A minibinder against a putative esterase from Cyclobacteriaceae

The site on this putative esterase from Cyclobacteriaceae posed a problem of mixed chemistry. Built largely from loops, it set aromatic and aliphatic side chains among amides, exposed backbone and charges of both signs. A binder had to cover the greasy patches while compensating any polar group it stripped of water.

Target sequence: MYQHVSYEATGAYATSQLPLGDETDLWIILHGYGQLAPYFLRKFKSQFTDHRLFVAPEAQNHGYLKGFSGRVGANWMTKHEREIDILNNHRFLNQVLAKNLGQFSGSPSIHILGFSQGCATATRWAAALSSPIKSLTLWGGGFAHDMDFGEASNKFSDTDVRFVEGDSDAFVTAEKKLEQEEFLAKMNMKKETILYKGGHDIYETPLKKIVSLAEA

Starting minibinder, 64 residues: MNVTKEDLKKMSTKDMLEVLKELKKEGDSEETDKIFERIIAYAGKNMSKNTLFALESFYLTDDR

Structure prediction before any mutation:
Amino acid sequence: MYQHVSYEATGAYATSQLPLGDETDLWIILHGYGQLAPYFLRKFKSQFTDHRLFVAPEAQNHGYLKGFSGRVGANWMTKHEREIDILNNHRFLNQVLAKNLGQFSGSPSIHILGFSQGCATATRWAAALSSPIKSLTLWGGGFAHDMDFGEASNKFSDTDVRFVEGDSDAFVTAEKKLEQEEFLAKMNMKKETILYKGGHDIYETPLKKIVSLAEA
Amino acid sequence: MNVTKEDLKKMSTKDMLEVLKELKKEGDSEETDKIFERIIAYAGKNMSKNTLFALESFYLTDDR
Repeated sequence: MYQHVSYEATGAYATSQLPLGDETDLWIILHGYGQLAPYFLRKFKSQFTDHRLFVAPEAQNHGYLKGFSGRVGANWMTKHEREIDILNNHRFLNQVLAKNLGQFSGSPSIHILGFSQGCATATRWAAALSSPIKSLTLWGGGFAHDMDFGEASNKFSDTDVRFVEGDSDAFVTAEKKLEQEEFLAKMNMKKETILYKGGHDIYETPLKKIVSLAEA
Repeated sequence: MNVTKEDLKKMSTKDMLEVLKELKKEGDSEETDKIFERIIAYAGKNMSKNTLFALESFYLTDDR
């Protein structure tokens, strides 16, 4: 019999600064497959400022990218026991959020951004949060297919939801765009998209635009 | 299906995605593993890290 047991685990996250306590905006940014949080966070450096805290949680599944040595990457899930990965992601991300919210004297606006694989994780997690979410940004990815779209529709009714898509991003296919339109229809949402010239990466110009729009 | 090293030199990222779609339809086997490994080895040497990671994510996970 395949058996499961819960246990306490320790995860990691990177921050743009030590929390000052009076930041007005908290950004939780979820990296893509094979990335590590400190390196992903550096892609946001042009947007670091005192009133804004970026928090990059690191996915709990670590492995060597080639064989048994060299660079290590992290991922949010695989095909194997994906429901366990989802459960553990939500437990971990809830703790990261709670720990950082506990550093503030007030109530910052909460922004969630997913990149690539991180988009599906971001959408599943965000839909399950009790905290209000001011913005949800989906960069080079989209909503998870296995959400309760009715509950997601209610959760995101006052959330600024935006897609960020490169004109040469091979992973934003016509098939994927059609699938996302179907999900958005189930949530009674219009697709709001920031298009940029480029491929599958975080670029400073569209990033600046997204942060400005989300905080407005 | 068979995808040689010379085939890979002529393929775009979109071409590689189409091959990976066909491999997913065939299911896991020694043959599909070999083709996947060739694609990843080529991408790791010749493409951006983000492209490599996205190809791996597409094939190895059901995260959509």

The binder's fourth helix lay across the site, its second helix met target Ala170, Phe171 and Glu175, and its tail reached target Arg82, Arg124 and His145. All structures and changes in binding described here were computed, and none was measured. Each design was made from the best one so far, called the reference, and compared with it.

Design 1. Changing binder asparagine 50 to phenylalanine reduced predicted binding. Near the start of the fourth helix, Asn50 had hydrogen-bonded to target Gln35, Asp201 and the backbone of His200, while resting against Phe115 and His200. The variant could not be placed reliably, so its contacts were unknown, although a phenyl ring could not have supplied those bonds. The starting design remained the reference.

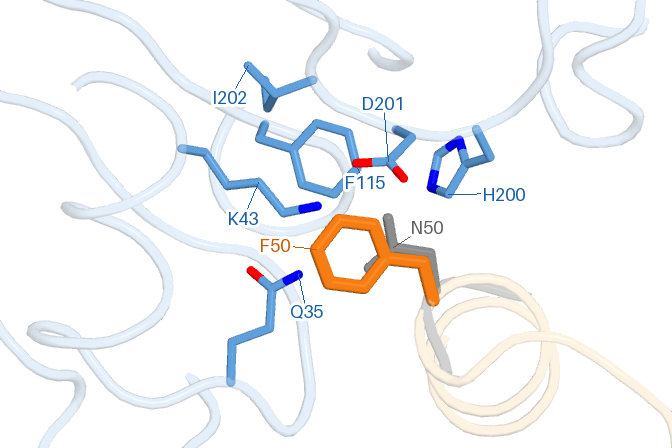
Binder asparagine 50 (gray) to phenylalanine (orange), with target residues in blue, including Gln35, Phe115, His200 and Asp201. These views use one predicted model apiece and draw its polar contacts as dashes; the text follows the consensus of the predictions, so the two can differ.

Design 2. Binder lysine 49 to aspartate, together with alanine 54 to glycine, came out better than the reference in the prediction. Lys49 had held a positive charge close to target Arg71, and Asp49 turned that repulsion into a salt bridge. Further along the fourth helix, Ala54 had leaned on target Phe171, which Gly54 only grazed. Binder Thr51 also lost Phe171, while binder Leu17 gained target Ala170. The charge reversal seemed the likelier cause, but neither substitution was tested alone. Both were carried forward.

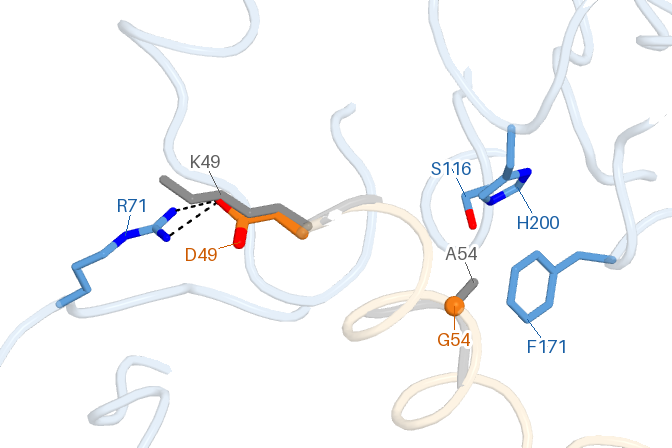
Binder lysine 49 to aspartate and alanine 54 to glycine, with target Arg71, Ser116, Phe171 and His200.

Design 3. With binder serine 57 changed to aspartate, the design was expected to bind more tightly. Midway along the fourth helix, Asp57 kept the serine's contact with target Tyr33 and also reached Gln117, forming a hydrogen bond. Binder Thr61 traded its packing against target Tyr33 and Thr78 for hydrogen bonds to Gln117 and the Met77 backbone, and binder Asp63 left Gln117 and gained a salt bridge to target Arg82. The carboxylate, a good acceptor, probably helped organize this polar network. It joined the reference.

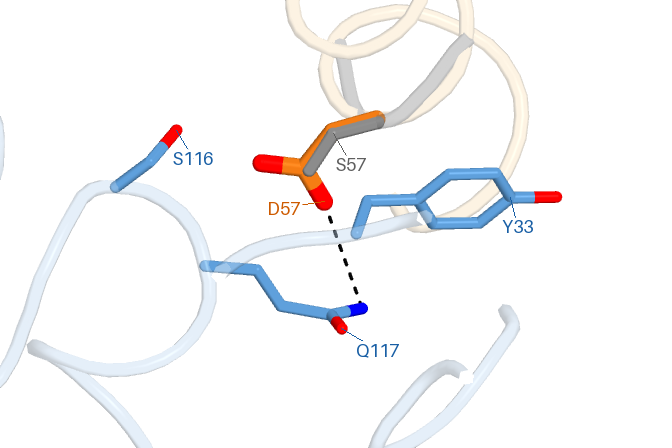
Binder serine 57 to aspartate, with target Tyr33, Ser116 and Gln117.

Design 4. When binder lysine 45 was changed to serine, the computed verdict was impaired binding. This third-helix lysine had no persistent partner, and the serine merely brushed target Lys66, so local contacts explained little. The hydrogen bond from binder Thr61 to the target Met77 backbone disappeared, suggesting an indirect cost. Lys45 stayed.

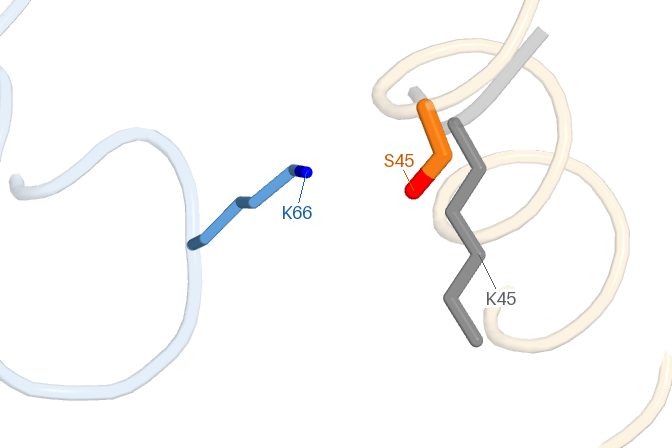
Binder lysine 45 to serine, with target Lys66.

Design 5. The variant with binder aspartate 28 changed to glutamate showed essentially unchanged predicted binding. Either acid in this loop formed a salt bridge with target Lys79, whose flexible side chain presumably accommodated the extra methylene. The reference kept Asp28.

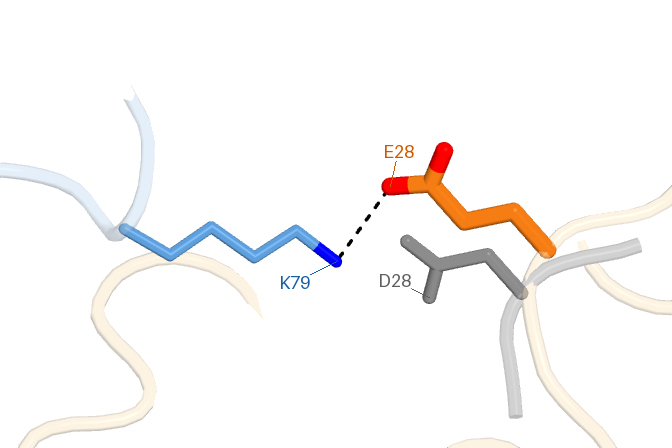
Binder aspartate 28 to glutamate, with target Lys79.

Design 6. Binder lysine 45 to glutamate was computed to be about equivalent to the reference. Where the lysine had made no lasting contact, the glutamate skimmed target Lys66 without forming a salt bridge. Since reversing the charge was tolerated, loss of the positive charge alone was unlikely to explain the serine result. The substitution was not kept.

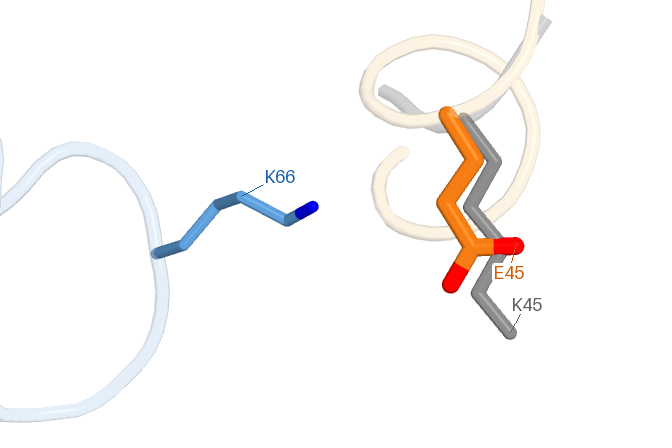
Binder lysine 45 to glutamate, with target Lys66.

Design 7. Changing binder asparagine 50 to histidine was expected to make binding far weaker. His50 still hydrogen-bonded to target Asp201 but lost the asparagine's bonds to Gln35 and the His200 backbone. Apparently the ring, though polar, could not reproduce the amide's geometry. The binder Gly44 backbone gained a bond to target Lys66, but binder Thr61 lost its bond to target Met77, and binder Asp63 its salt bridge to target Arg124. Asn50 was retained.

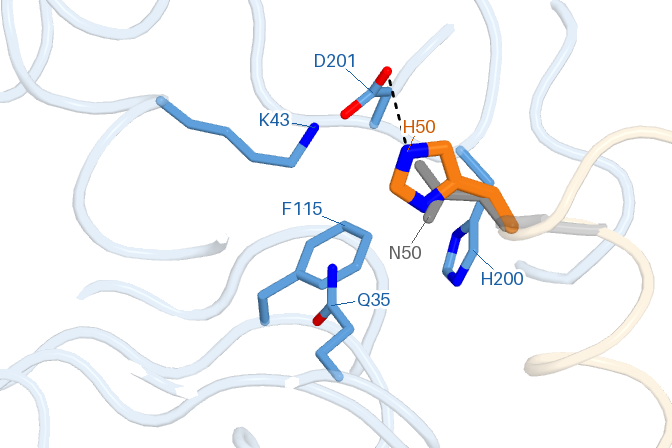
Binder asparagine 50 to histidine, with target Gln35, Phe115, His200 and Asp201.

Design 8. For binder lysine 14 to leucine, the predicted verdict was no real change. On the second helix, the leucine settled against target Ala170, which the lysine had scarcely reached. Covering so small a side chain probably offered little hydrophobic gain, and Lys14 stayed.

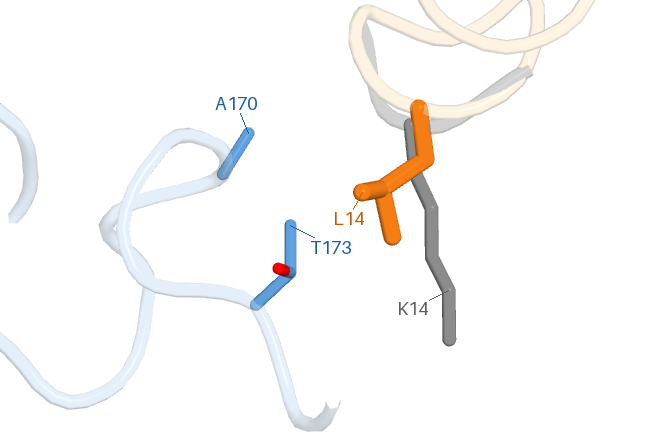
Binder lysine 14 to leucine, with target Ala170 and Thr173.

Design 9. The substitution of binder phenylalanine 53 to leucine showed reduced binding in the model. From the fourth helix, the ring had spanned target Tyr33, Gly34, Gln35 and Leu65, whereas leucine reached only Gly34 and Leu65. Binder Thr61 regained target Tyr33, but hydrogen bonds were lost from binder Asp57 to target Gln117, from binder Thr61 to target Met77, and between the backbones of binder Leu60 and target Lys79. The branched side chain may have changed how the helix sat. The reference stood.

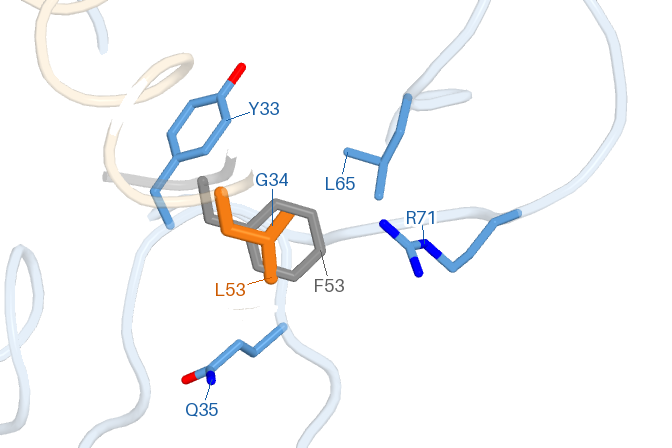
Binder phenylalanine 53 to leucine, with target Tyr33, Gly34, Gln35 and Leu65.

Design 10. Binder glycine 54 to leucine was computed to be far worse than the reference. Gly54 had made only glancing contact with target Phe171, and no trustworthy arrangement emerged for the leucine variant. Since alanine and glycine had both been accommodated, I suspected that the helix ran too close to the target here for a large side chain. Glycine was kept.

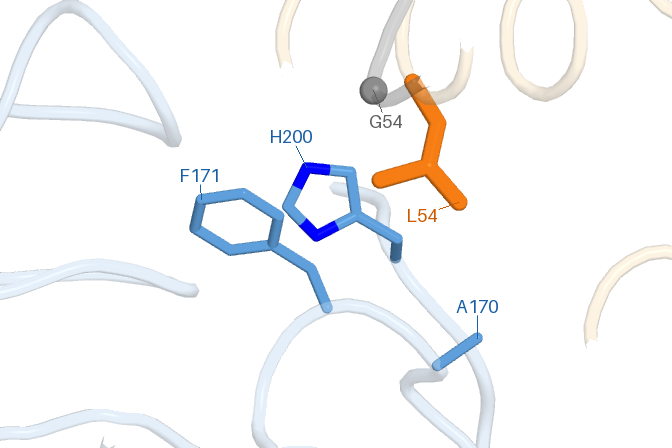
Binder glycine 54 to leucine, with target Ala170, Phe171 and His200.

Design 11. Binder asparagine 50 to phenylalanine, now made on the current reference, was expected to weaken binding greatly. This time the ring could be placed, lying against target Gln35, Lys43, Phe115, His200 and Asp201 with none of the asparagine's hydrogen bonds. Binder Thr61 also lost its bonds to target Met77 and Gln117, returning to Tyr33 and Thr78. Broader packing seemed a poor exchange for leaving polar groups unpaired, and the substitution was dropped.

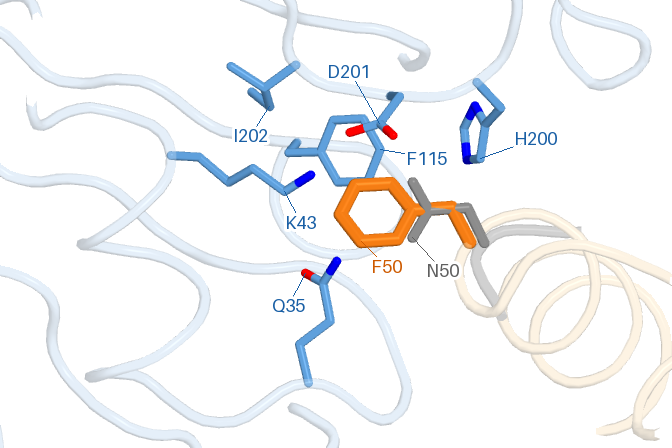
Binder asparagine 50 to phenylalanine, with target Gln35, Lys43, Phe115, His200 and Asp201.

Design 12. When binder glutamate 56 was changed to lysine, the prediction was an improvement. Both side chains lay against target Tyr33 from the fourth helix, but the lysine added a hydrogen bond to the backbone of target Leu65. An ammonium group can donate to a backbone carbonyl, as a carboxylate cannot, which plausibly explained the gain. This design became the reference.

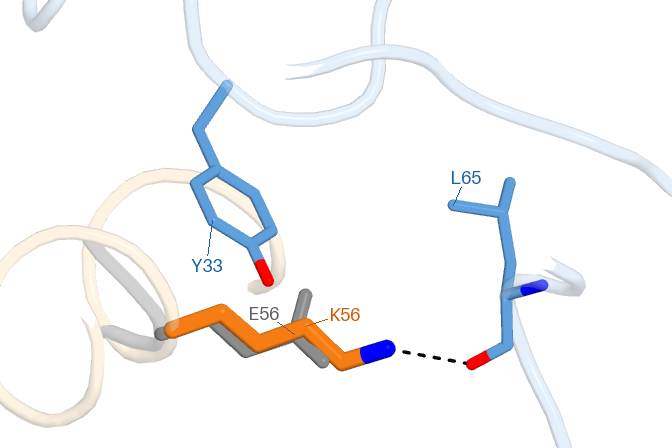
Binder glutamate 56 to lysine, with target Tyr33 and Leu65.

Design 13. Changing binder arginine 38 to lysine left modelled binding about the same. Neither residue engaged the target consistently from this third-helix position, and the charge was conserved. Arg38 remained.

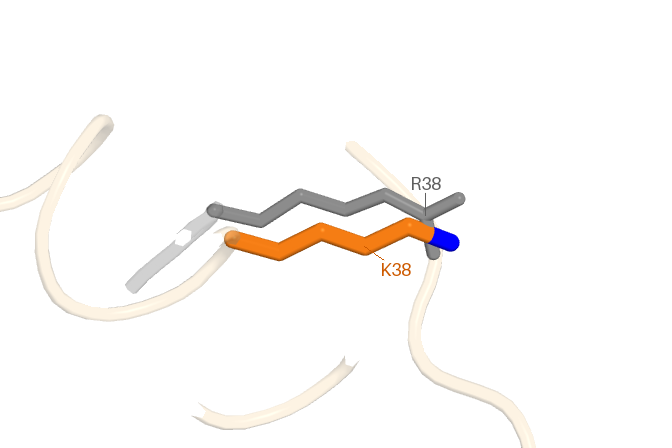
Binder arginine 38 to lysine, with no target residue near enough to be drawn.

Design 14. Binder threonine 61 to serine came out level with the reference in the prediction. At the end of the fourth helix, serine gave up the packing against target Met77 but preserved the hydrogen bonds to its backbone and to target Gln117. The hydroxyl therefore appeared to matter more than the methyl group. The reference kept Thr61.

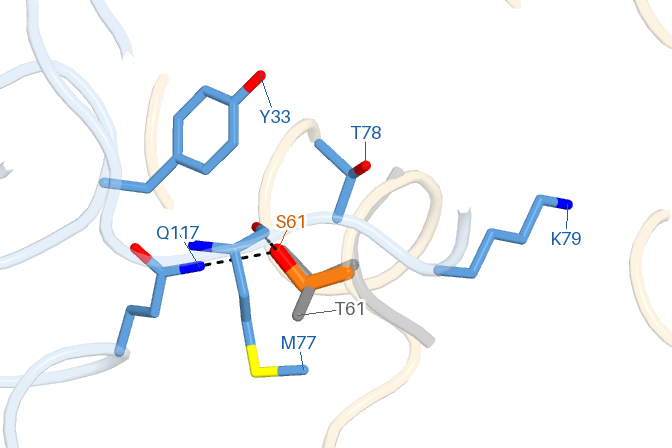
Binder threonine 61 to serine, with target Met77, Thr78, Lys79 and Gln117.

Design 15. With binder threonine 61 changed to tryptophan, the design was expected to bind far more weakly. The indole pressed against target Met77, Thr78 and Gln117 without replacing the hydroxyl's hydrogen bonds, and the backbone bond between binder Leu60 and target Lys79 was lost too. Its bulk probably held the helix end away from that loop. It was not carried forward.

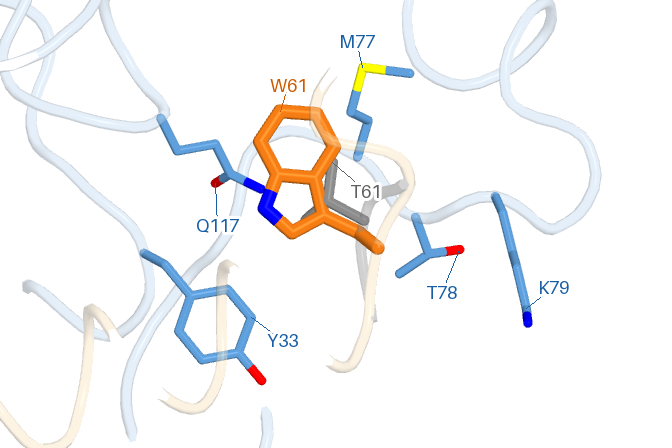
Binder threonine 61 to tryptophan, with target Met77, Thr78, Lys79 and Gln117.

Design 16. For binder lysine 24 to leucine, the computed verdict was improved binding. This second-helix lysine had lacked a stable partner, and the leucine only just reached target Lys79. Elsewhere, binder Thr61 gained packing against target Thr78, and binder Asp63 a hydrogen bond to target His145. Removing a positive charge near Lys79 may have helped, though the direct contact was too slight to establish a cause. Leu24 entered the reference.

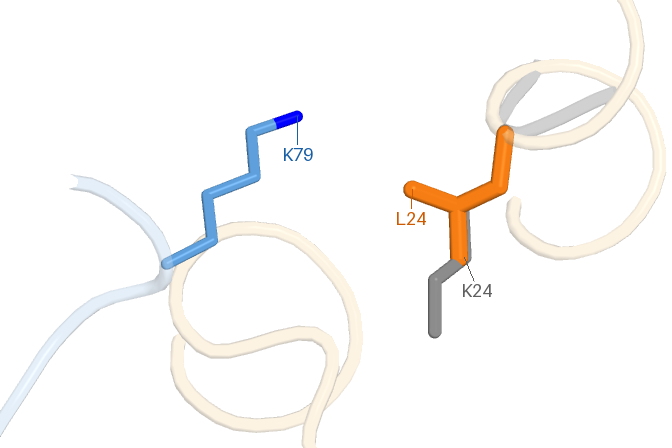
Binder lysine 24 to leucine, with target Lys79.

Design 17. The substitution of binder phenylalanine 53 to glycine showed roughly unchanged predicted binding. The ring's packing against target Tyr33, Gly34, Gln35 and Leu65 shrank to a faint touch on Tyr33. Binder Thr51 regained target Phe171, and binder Asp63 lost target Met77. These contacts did not explain why the ring was dispensable. However, the hydrogen bonds lost with Leu53 survived, suggesting that leucine's penalty came from disturbing them more than from reduced packing. Phe53 stayed.

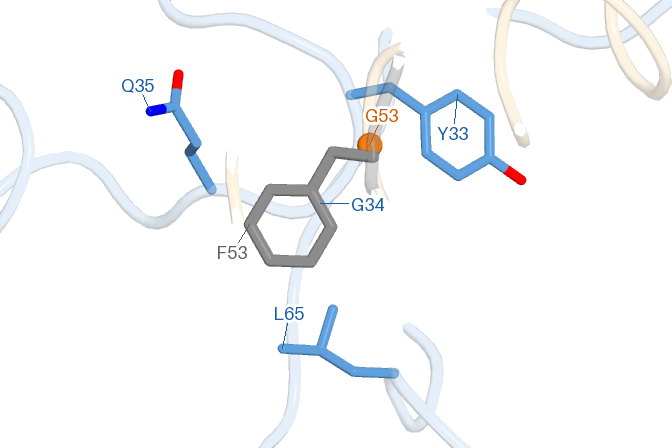
Binder phenylalanine 53 to glycine, with target Tyr33, Gly34, Gln35 and Leu65.

The best overall was design 16, which had a confidently modelled interface and was predicted to bind far better than the start. It carried lysine 24 to leucine, lysine 49 to aspartate, alanine 54 to glycine, glutamate 56 to lysine and serine 57 to aspartate.

Final sequence: MNVTKEDLKKMSTKDMLEVLKELLKEGDSEETDKIFERIIAYAGKNMSDNTLFGLKDFYLTDDR

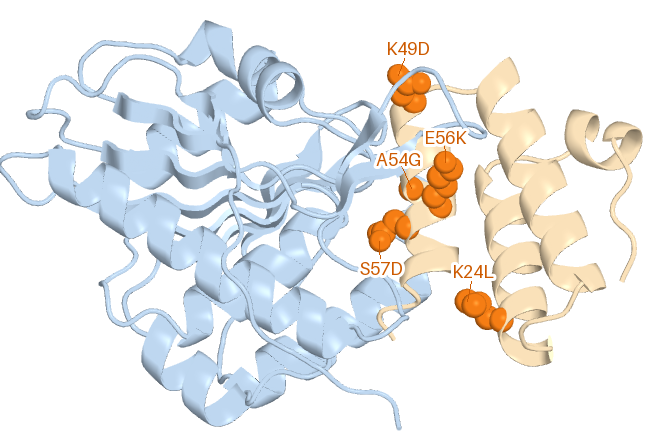
The final complex, with the target pale blue, the binder pale orange and side chains that differ from the start as orange spheres.

The predictions favored a binder whose fourth helix matched the target's polar groups closely. That meant asparagine at 50 for target Gln35, His200 and Asp201, lysine at 56 for the target Leu65 backbone, aspartate at 57 for target Gln117, and a small hydroxyl residue at 61 for Gln117 and the target Met77 backbone. An acid at 49, facing target Arg71, and glycine at 54 were favored as a pair. On the second helix, leucine was preferred to lysine at 24.

Around this core, either acid at binder position 28 served target Lys79. Binder Thr13, Leu17 and Leu55 covered target Phe171, binder Lys21 paired with target Glu175, and binder Asp63 bridged target Arg82 and Arg124, though none of these was varied. Binder positions 14 and 38 tolerated the substitutions tried, 45 accepted glutamate but not serine, and 53 accepted glycine but not leucine. Above all, the predictions favored keeping rings out of position 50 and bulk out of 54 and 61, and avoiding extra packing that came at the expense of the helix's hydrogen bonds to the target.